Researcher: The binder covers a surface of helices, strands and a short loop on a DUF5678 domain-containing protein from Candidatus Bathyarchaeota.

The target is: MYVIITLHRESEIMDDSQILEILKRVEKDSRWLSENYEEIQSKYEGKIIAIKDSQIICEGNTMDEVLNKLEKKGENISFLLIESIPPKDVSFIL

The starting antibody Fv is: VH: QVQLVQSGAEVKKPGSSVKVSCKASGYTFTPQDIHWVRQAPGQGLEWMGWININSGKTQYNEKFKGRVTITADKSTSTAYMELSSLRSEDTAVYYCAREENSALYWGQGTTVTVSS VL: DIQMTQSPSSLSASVGDRVTITCKASQNVYSALAWYQQKPGKAPKSLISSASRLVSGVPSRFSGSGSGTDFTLTISSLQPEDFATYFCQQYYGTVDTFGQGTKVEIK

Here is the predicted structure of the unmutated complex.
């Protein structure tokens, strides 16, 4: 599993309390993804998803596509968990 | 599977308004964006706008912005499109559609006929 | 707005033919391009997204190619159920736009 977290920070306009709160939200969303991973992977294998407040708010086939959609929605990508969902592999139980 | 069920056909007089509903189901782990697209008889597809059901955030095609209002009821997972000041040119099938896998998945359509 | 122009507007073909439909964007849409099939009285059905990504459940005889401004939908061996109107859609711009459609008719 490969996780891509994109954060863009302007340190002169955010204090440590605001940064910590953002990181707590991202951690909560990462845990939510982990807890629901089987169903999410089944639906989004080979895709990229953007997660906010324990919800998938955007998905696409490439990072550029997801970033474009997030921009059109007016989302601040610096505060989002963006995940590349790996394809399922065929597995054998020997 | 995304399921979208739209309200029934409407016959309207010029100058009136119409409100079409679109109930979404199967939204677990999917984006809650609903697009509205219309198709006049024998014509192509024309995008009207979208709404996110959860946030209420919208975007409109400027062609319709003065006459169209897109709203949502989060508790019922239902989106609405209201078109005012109807003209005969507004006679069309109105579709809602949900984005999944970077493609649109369409409701069954709602025929709106505007006639004198 | 980004204009989408399809060619041809209609074509006649026989079962088993290779069919090619083109779509041209008035400006760069990268790979933000989808294809739809529509039969009379029915809602459009998704075929291709991201220019070349086959939608789940769509037969492999359908393929998409291209990027930027020039895109192609190909049906490698036309089947009876493929007689329909086909639309392209760009979703790069703030306003989504569709091609005018290509009607594929039986010869």
């Amino acid at each position: 599993m490969y996780v891509i977290i994109t954060l863009h920070r302007e340190s002169e306009i955010m204090d440590d309390s605001q940064i910590l709160e953002i990181l707590k939200r991202v951690e909560k969303d990462s845990r939510w993804l982990s807890e629901n991973y089987e169903e999410i992977q089944s639906k989004y294998e080979g895709k990229i998803i953007a997660i906010k407040d324990s919800q998938i708010i955007c998905e696409g086939n490439t990072m550029d596509e997801v970033l474009n959609k997030l921009e059109k929605k007016g989302e601040n990508i610096s505060f989002l968990l963006i995940e590349s969902i790996p394809p399922k592999d065929v597995s054998f139980i020997l | 599977q995304v399921q979208l069920v739209q309200s029934g056909a409407e016959v309207k007089k010029p100058g009136s308004s119409v409100k079409v509903s679109c109930k979404a189901s199967g939204y677990t782990f999917t984006p809650q964006d609903i697009h509205w697209v219309r198709q006049a008889p024998g014509q192509g597809l024309e995008w009207m706008g979208w709404i996110n059901i959860n946030s209420g955030k919208t975007q409109y095609n400027e062609k319709f912005k003065g006459r169209v209002t897109i709203t949502a009821d989060k508790s019922t997972s239902t989106a609405y499109m209201e078109l005012s000041s109807l003209r005969s040119e507004d006679t069309a099938v109105y579709y809602c559609a949900r984005e999944e896998n970077s493609a649109l998945y369409w409701g069954q359509g709602t025929t709106v006929t505007v006639s004198s | 707005d980004i204009q989408m122009t399809q060619s041809p507007s209609s074509l006649s073909a026989s079962v088993g033919d290779r069919v090619t439909i083109t779509c041209k964007a008035s400006q760069n849409v990268y790979s933000a391009l989808a294809w739809y099939q529509q039969k009379p009285g029915k809602a459009p059905k998704s075929l291709i997204s991201s220019a070349s990504r086959l939608v789940s459940g769509v037969p492999s005889r359908f393929s998409g190619s291209g990027s930027g401004t020039d895109f192609t939908l190909t049906i490698s061996s036309l089947q009876p159920e493929d007689f329909a109107t086909y639309f392209c859609q760009q979703y790069y711009g703030t306003v989504d736009t569709f091609g005018q459609g290509t009607k594929v008719e039986i010869k």

What does that surface offer?

Modeller: Target Trp32, Ile40, Tyr44, Ile56 and Ile57 supply nonpolar surface, among charged residues such as Lys43, Lys47, Glu59, Glu65, Lys69, Lys72 and Lys73. The structures and binding outcomes here are computed estimates, and none has been measured. Numbering is sequential along each chain, and I call binder residues heavy or light. Each mutant is compared with the parent, the best design so far.

Researcher: What does light p.Tyr91Asn do in CDR-L3?

Modeller: Computed binding goes down. The tyrosine lies against target Glu65 and hydrogen-bonds to it, while its backbone bonds to target Lys72. Asparagine may be too short to do the same, but the mutant cannot be placed reliably, so its contacts are unknown.

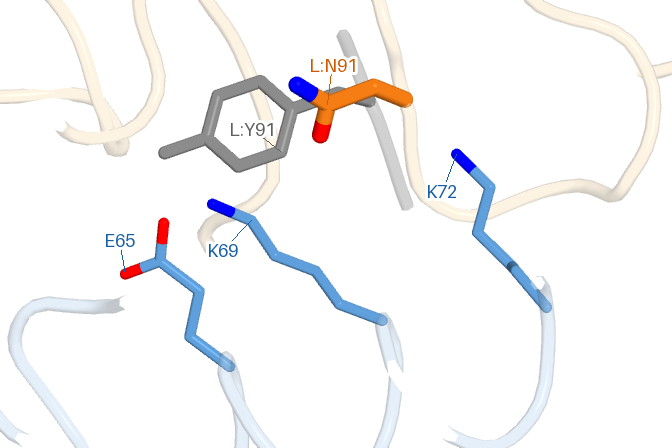
Light p.Tyr91Asn beside target Glu65, Lys69 and Lys72, with the old side chain gray, the new one orange and target residues blue. Dashes in these pictures mark polar contacts in a single prediction; some don't hold up in repeat predictions, and the text doesn't count them.

Researcher: And heavy p.Phe29Gln/p.Asn54Gln?

Modeller: Computed binding goes down sharply. In the parent, heavy Phe29 in CDR-H1 nestles against target Trp32, Asn36, Glu39 and Ile40, and heavy Asn54 in CDR-H2 hydrogen-bonds to target Gln55. Putting a polar amide in place of that ring plausibly costs nonpolar contact, though the mutant's pose is uncertain and neither change is isolated.

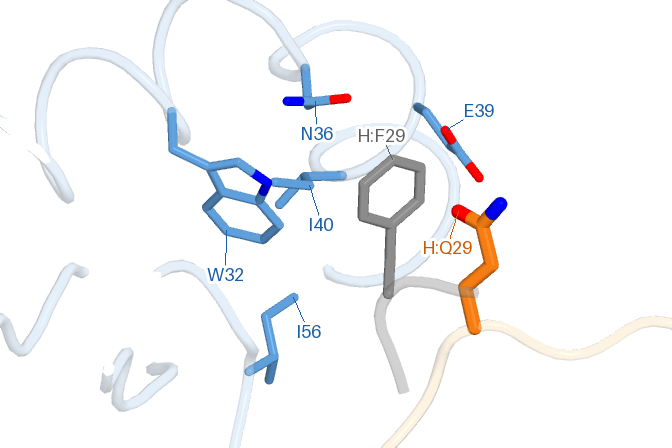
Heavy p.Phe29Gln with target Trp32, Asn36, Glu39, Ile40 and Ile56.

Researcher: How about heavy p.Pro31Gly/p.Gln59Met?

Modeller: That also sends computed binding far down. Heavy Pro31 rests along the target strand from Ile56 to Glu59, whereas heavy Gln59 only grazes target Lys72. Glycine would remove the proline ring and could loosen CDR-H1, but no trustworthy pose emerges to confirm that, and the methionine may contribute.

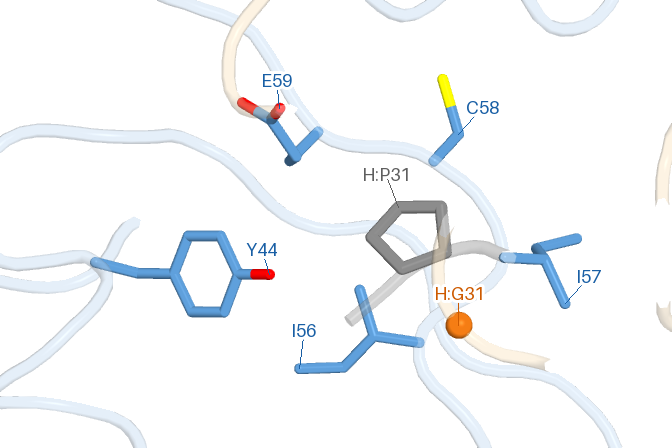
Heavy p.Pro31Gly, laid onto the parent's pose, with target Tyr44 and Ile56 to Glu59.

Researcher: What happens with light p.Arg53Phe in CDR-L2?

Modeller: Computed binding goes up, and this mutant becomes the parent. The arginine hydrogen-bonds to target Asn61 but holds a positive charge near target Lys47. Phenylalanine still leans on that asparagine and carries no charge, so relief from repulsion probably outweighs the lost bond.

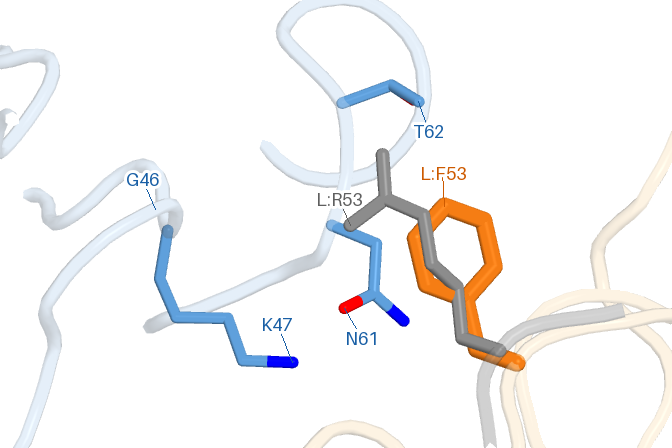
Light p.Arg53Phe near target Lys47, Asn61 and Thr62.

Researcher: And heavy p.Asn52Asp/light p.Gly93Ala?

Modeller: Computed binding goes up again, and both changes carry forward. Heavy Asn52 in CDR-H2 has no stable partner, but aspartate forms a salt bridge to target Lys73, which already pairs with heavy Asp33. Light Ala93 keeps the glycine's backbone bond to target Lys72. The new bridge is the visible explanation, although alanine might also help by stiffening CDR-L3.

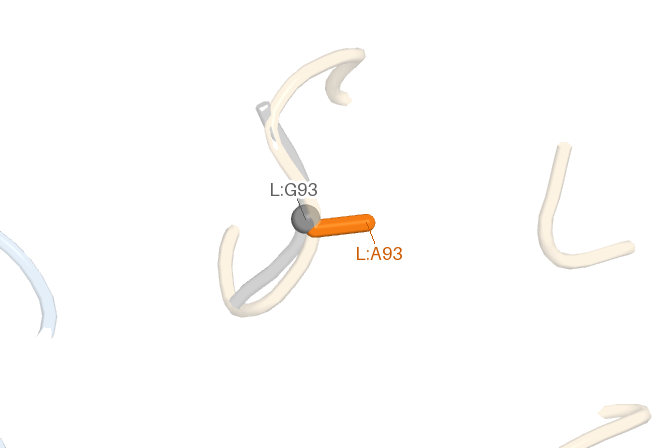
Light p.Gly93Ala, with no target residue close enough to be drawn.

Researcher: What about heavy p.Asn101Phe/light p.Val95His?

Modeller: Computed binding stays about level, so the parent stands. Heavy Phe101 in CDR-H3 keeps the backbone bond to target Glu59, adds one to target Asn61, and settles against target Tyr44, Lys47 and Glu59. Light position 95 has no lasting contact either way. Elsewhere, heavy Asn54 loses its bond to target Gln55, and light Asp96 its salt bridge to target Lys72, perhaps cancelling the gains.

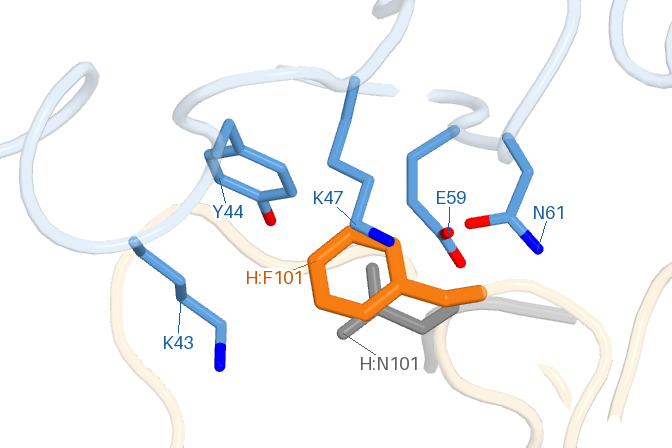
Heavy p.Asn101Phe among target Lys43, Tyr44, Lys47, Glu59 and Asn61.

Researcher: How does heavy p.Glu100Gln fare?

Modeller: It leaves computed binding about the same and is not kept. The CDR-H3 glutamate's salt bridge to target Lys43 disappears, and glutamine merely brushes target Glu59. The backbone of heavy Thr28 picks up a hydrogen bond to that lysine, which may compensate.

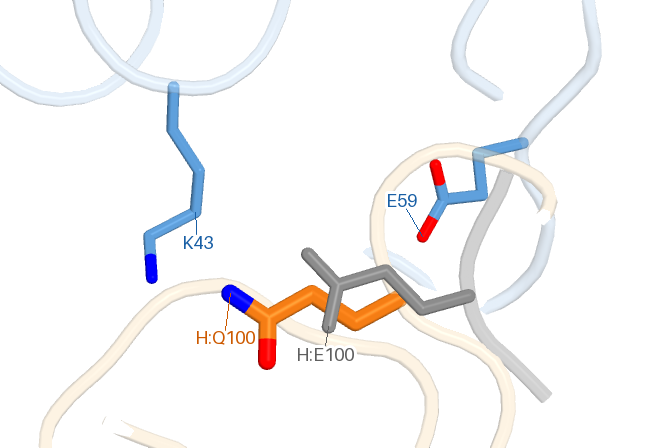
Heavy p.Glu100Gln with target Lys43 and Glu59.

Researcher: And light p.Phe53Leu/p.Tyr91Lys?

Modeller: Computed binding goes down a long way. Light Leu53 still touches target Asn61. Light Lys91 keeps the backbone bond to target Lys72 but loses the tyrosine's hydrogen bond and packing with target Glu65. Lysine might seem a natural partner for glutamate, yet no salt bridge appears. Together with the earlier asparagine mutant, this suggests the tyrosine matters, without clearing the leucine.

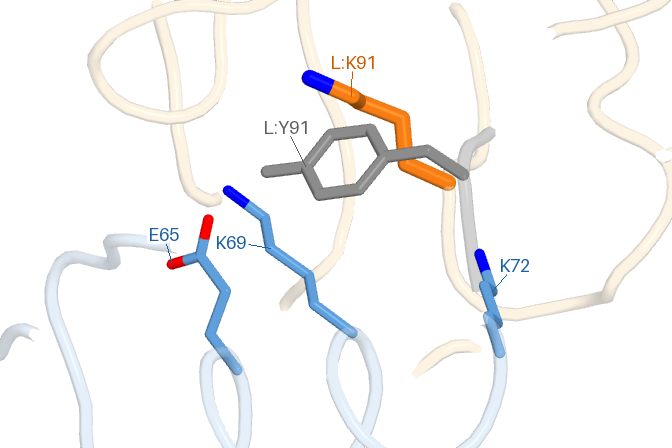
Light p.Tyr91Lys beside target Glu65, Lys69 and Lys72.

Researcher: What comes of heavy p.Phe29Leu/light p.Phe53Asn?

Modeller: Computed binding goes down. Heavy Leu29 reaches target Trp32 and Glu39 but loses target Asn36, Ile40 and the backbone bond to target Tyr44. Light Asn53 stays against target Asn61. Leucine seems to fill the site less fully than phenylalanine, though either lost ring could be responsible.

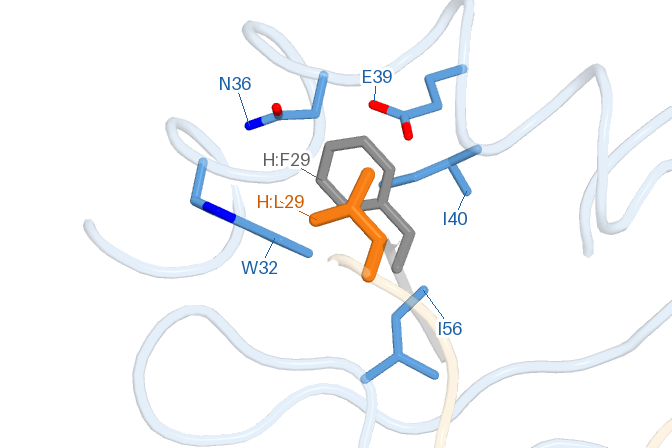
Heavy p.Phe29Leu with target Trp32, Asn36, Glu39, Ile40 and Ile56.

Researcher: And heavy p.Lys57Ser in CDR-H2?

Modeller: Computed binding holds roughly steady, and the parent remains. The lysine hydrogen-bonds to the backbone of target Lys73, while serine makes no persistent contact. That bond appears dispensable.

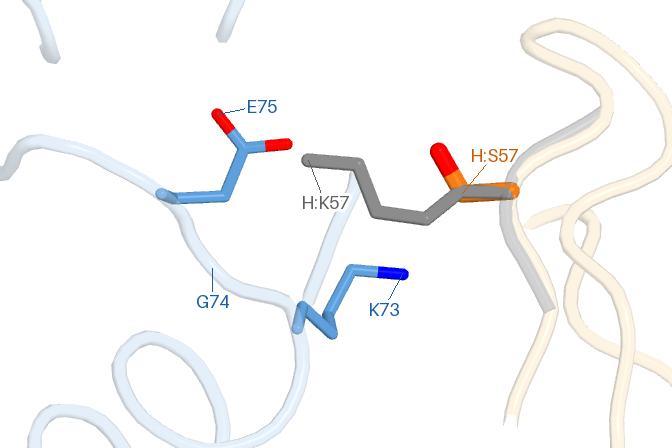
Heavy p.Lys57Ser near target Lys73, Gly74 and Glu75.

Researcher: What does heavy p.Thr30Met/light p.Phe53Arg do?

Modeller: It brings computed binding down. Heavy Met30 in CDR-H1 keeps the threonine's contact with target Lys43 and adds target Tyr44, but heavy Phe29 loses its backbone bond to that tyrosine. Light Arg53 again puts positive charge beside target Lys47. The earlier single change there makes arginine a likely cause, with methionine's share unknown.

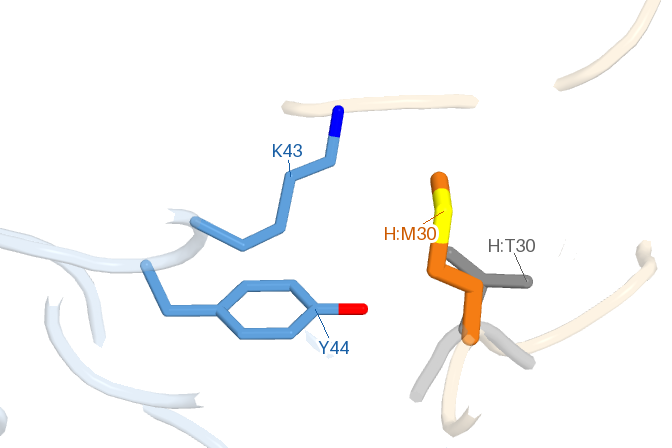
Heavy p.Thr30Met beside target Lys43 and Tyr44.

Researcher: How about heavy p.Asp33Met/p.Lys57Ala?

Modeller: Computed binding goes down. Heavy Met33 in CDR-H1 lies against target Lys73 but cannot replace the aspartate's salt bridge, and heavy Ala57 loses the bond to that lysine's backbone. Since serine at heavy 57 gives up the same bond without evident cost, the missing negative charge is the likelier cause.

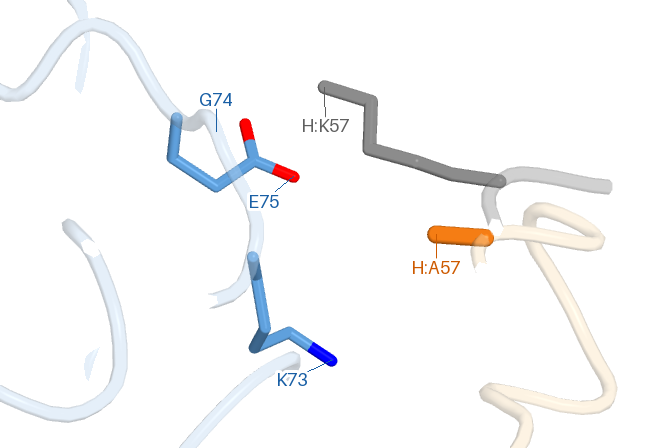
Heavy p.Lys57Ala near target Lys73, Gly74 and Glu75.

Researcher: And light p.Tyr92His in CDR-L3?

Modeller: Computed binding hardly moves, and the parent keeps its tyrosine. Histidine retains the backbone bond to target Asn68 but no longer rests against that residue, so this packing seems to add little.

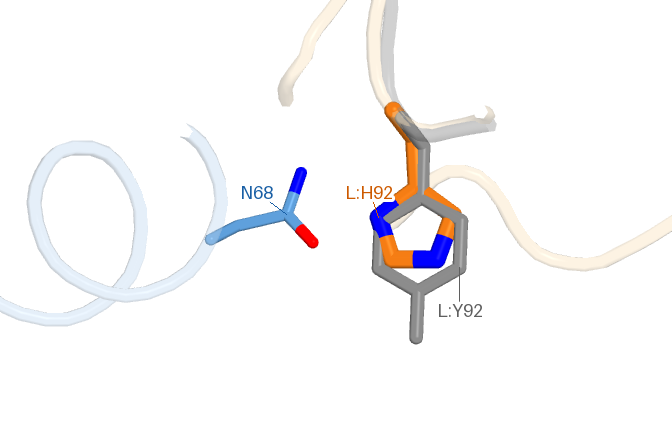
Light p.Tyr92His with target Asn68.

Researcher: What happens with heavy p.Thr30Ala/p.Asp33Ser?

Modeller: With that pair, computed binding goes down. Heavy Ala30 leaves target Lys43 and only skims target Tyr44 and Ile56. Heavy Ser33 offers target Lys73 a hydrogen bond in place of the salt bridge. This again hints that the aspartate's charge matters, though it is never changed alone.

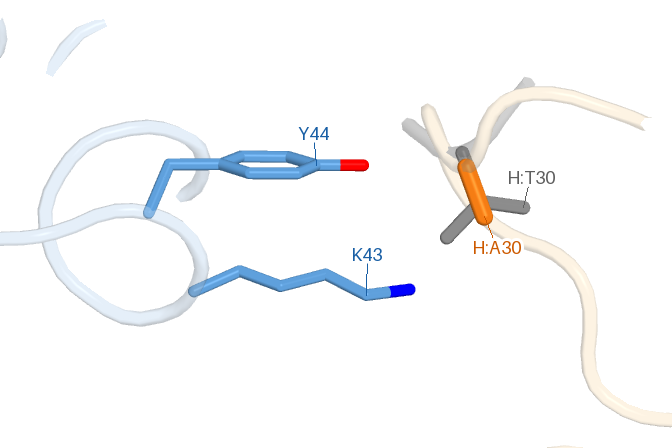
Heavy p.Thr30Ala beside target Lys43 and Tyr44.

Researcher: And heavy p.Thr30Gly/p.Asn101Phe?

Modeller: Computed binding goes up, making this the parent. Heavy Gly30 gives up the contact with target Lys43, while heavy Phe101 again covers target Tyr44, Lys47 and Glu59 and adds a backbone bond to target Asn61. Heavy Phe29 gains a backbone bond to target Lys43, heavy Lys57 settles against target Lys73, and light Phe53 reaches target Thr62. The heavy Asn54 and light Asp96 interactions drop out, as in the earlier phenylalanine mutant. Since that one stays level, glycine may let CDR-H1 fit better, or the earlier light His95 may mask a benefit. Neither change can take sole credit.

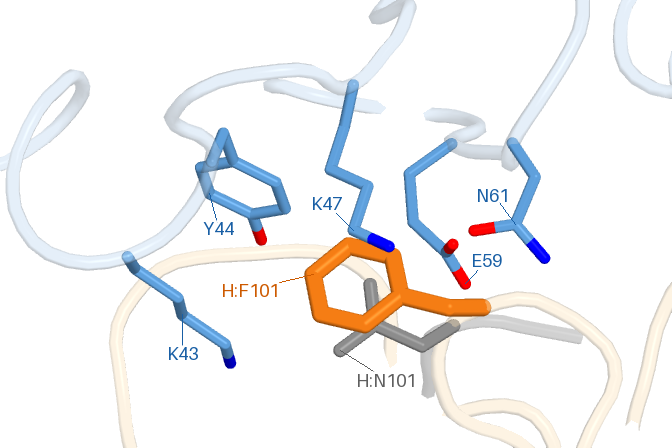
Heavy p.Asn101Phe with target Lys43, Tyr44, Lys47, Glu59 and Asn61.

Researcher: What about heavy p.Lys57Val/light p.Phe53Tyr?

Modeller: Computed binding is essentially unchanged, and neither change is kept. Heavy Val57 touches target Lys73 as the lysine does, and light Tyr53 keeps the ring against target Asn61 and Thr62. Its hydroxyl brings no evident gain.

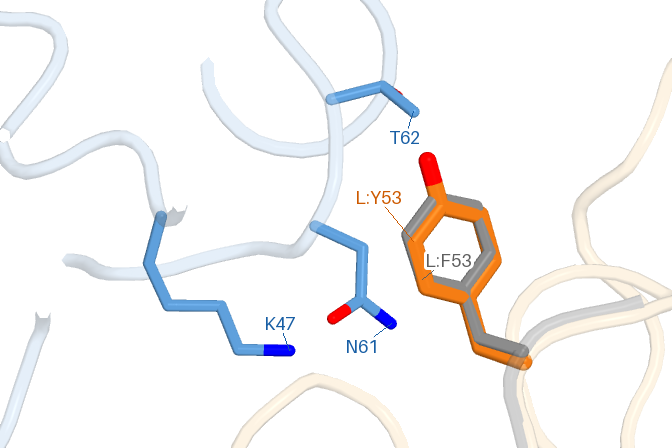
Light p.Phe53Tyr near target Lys47, Asn61 and Thr62.

Researcher: Which design comes out best overall?

Modeller: The one carrying heavy p.Thr30Gly/p.Asn52Asp/p.Asn101Phe and light p.Arg53Phe/p.Gly93Ala. Its computed binding is far above the starting design's, and its interface is predicted with confidence.

Its sequence is: VH: QVQLVQSGAEVKKPGSSVKVSCKASGYTFGPQDIHWVRQAPGQGLEWMGWIDINSGKTQYNEKFKGRVTITADKSTSTAYMELSSLRSEDTAVYYCAREEFSALYWGQGTTVTVSS VL: DIQMTQSPSSLSASVGDRVTITCKASQNVYSALAWYQQKPGKAPKSLISSASFLVSGVPSRFSGSGSGTDFTLTISSLQPEDFATYFCQQYYATVDTFGQGTKVEIK

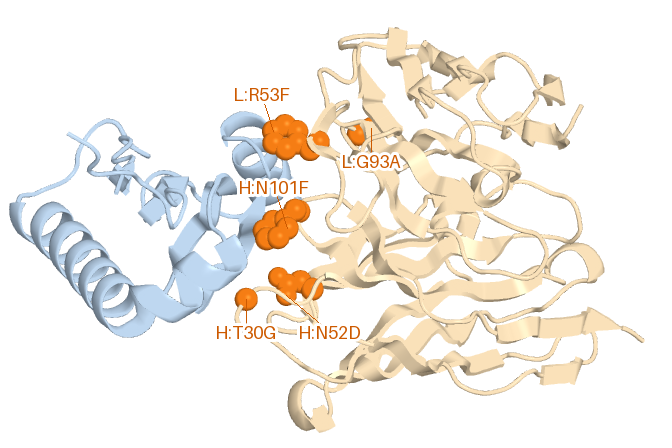
The whole final complex, with the target pale blue, the binder pale orange and side chains that differ from the start as orange spheres.

Researcher: So what does this target want from a binder?

Modeller: The predictions favor rings at the main packing sites: heavy Phe29 by target Ile40, heavy Pro31 on the strand, and light Tyr91 at target Glu65. Heavy Phe101 by target Tyr44 is favored together with heavy Gly30. They also favor aspartates at heavy 33 and 52 around target Lys73, and an uncharged aromatic, phenylalanine or tyrosine, at light 53. Several of these preferences rest on paired changes, so they remain inferences. Heavy 57, heavy 100 and light 92 look more tolerant.

For predicted binding, avoid positive charge beside target Lys47, neutral replacements for heavy Asp33, and stripping the rings from heavy 29, heavy 31 or light 91.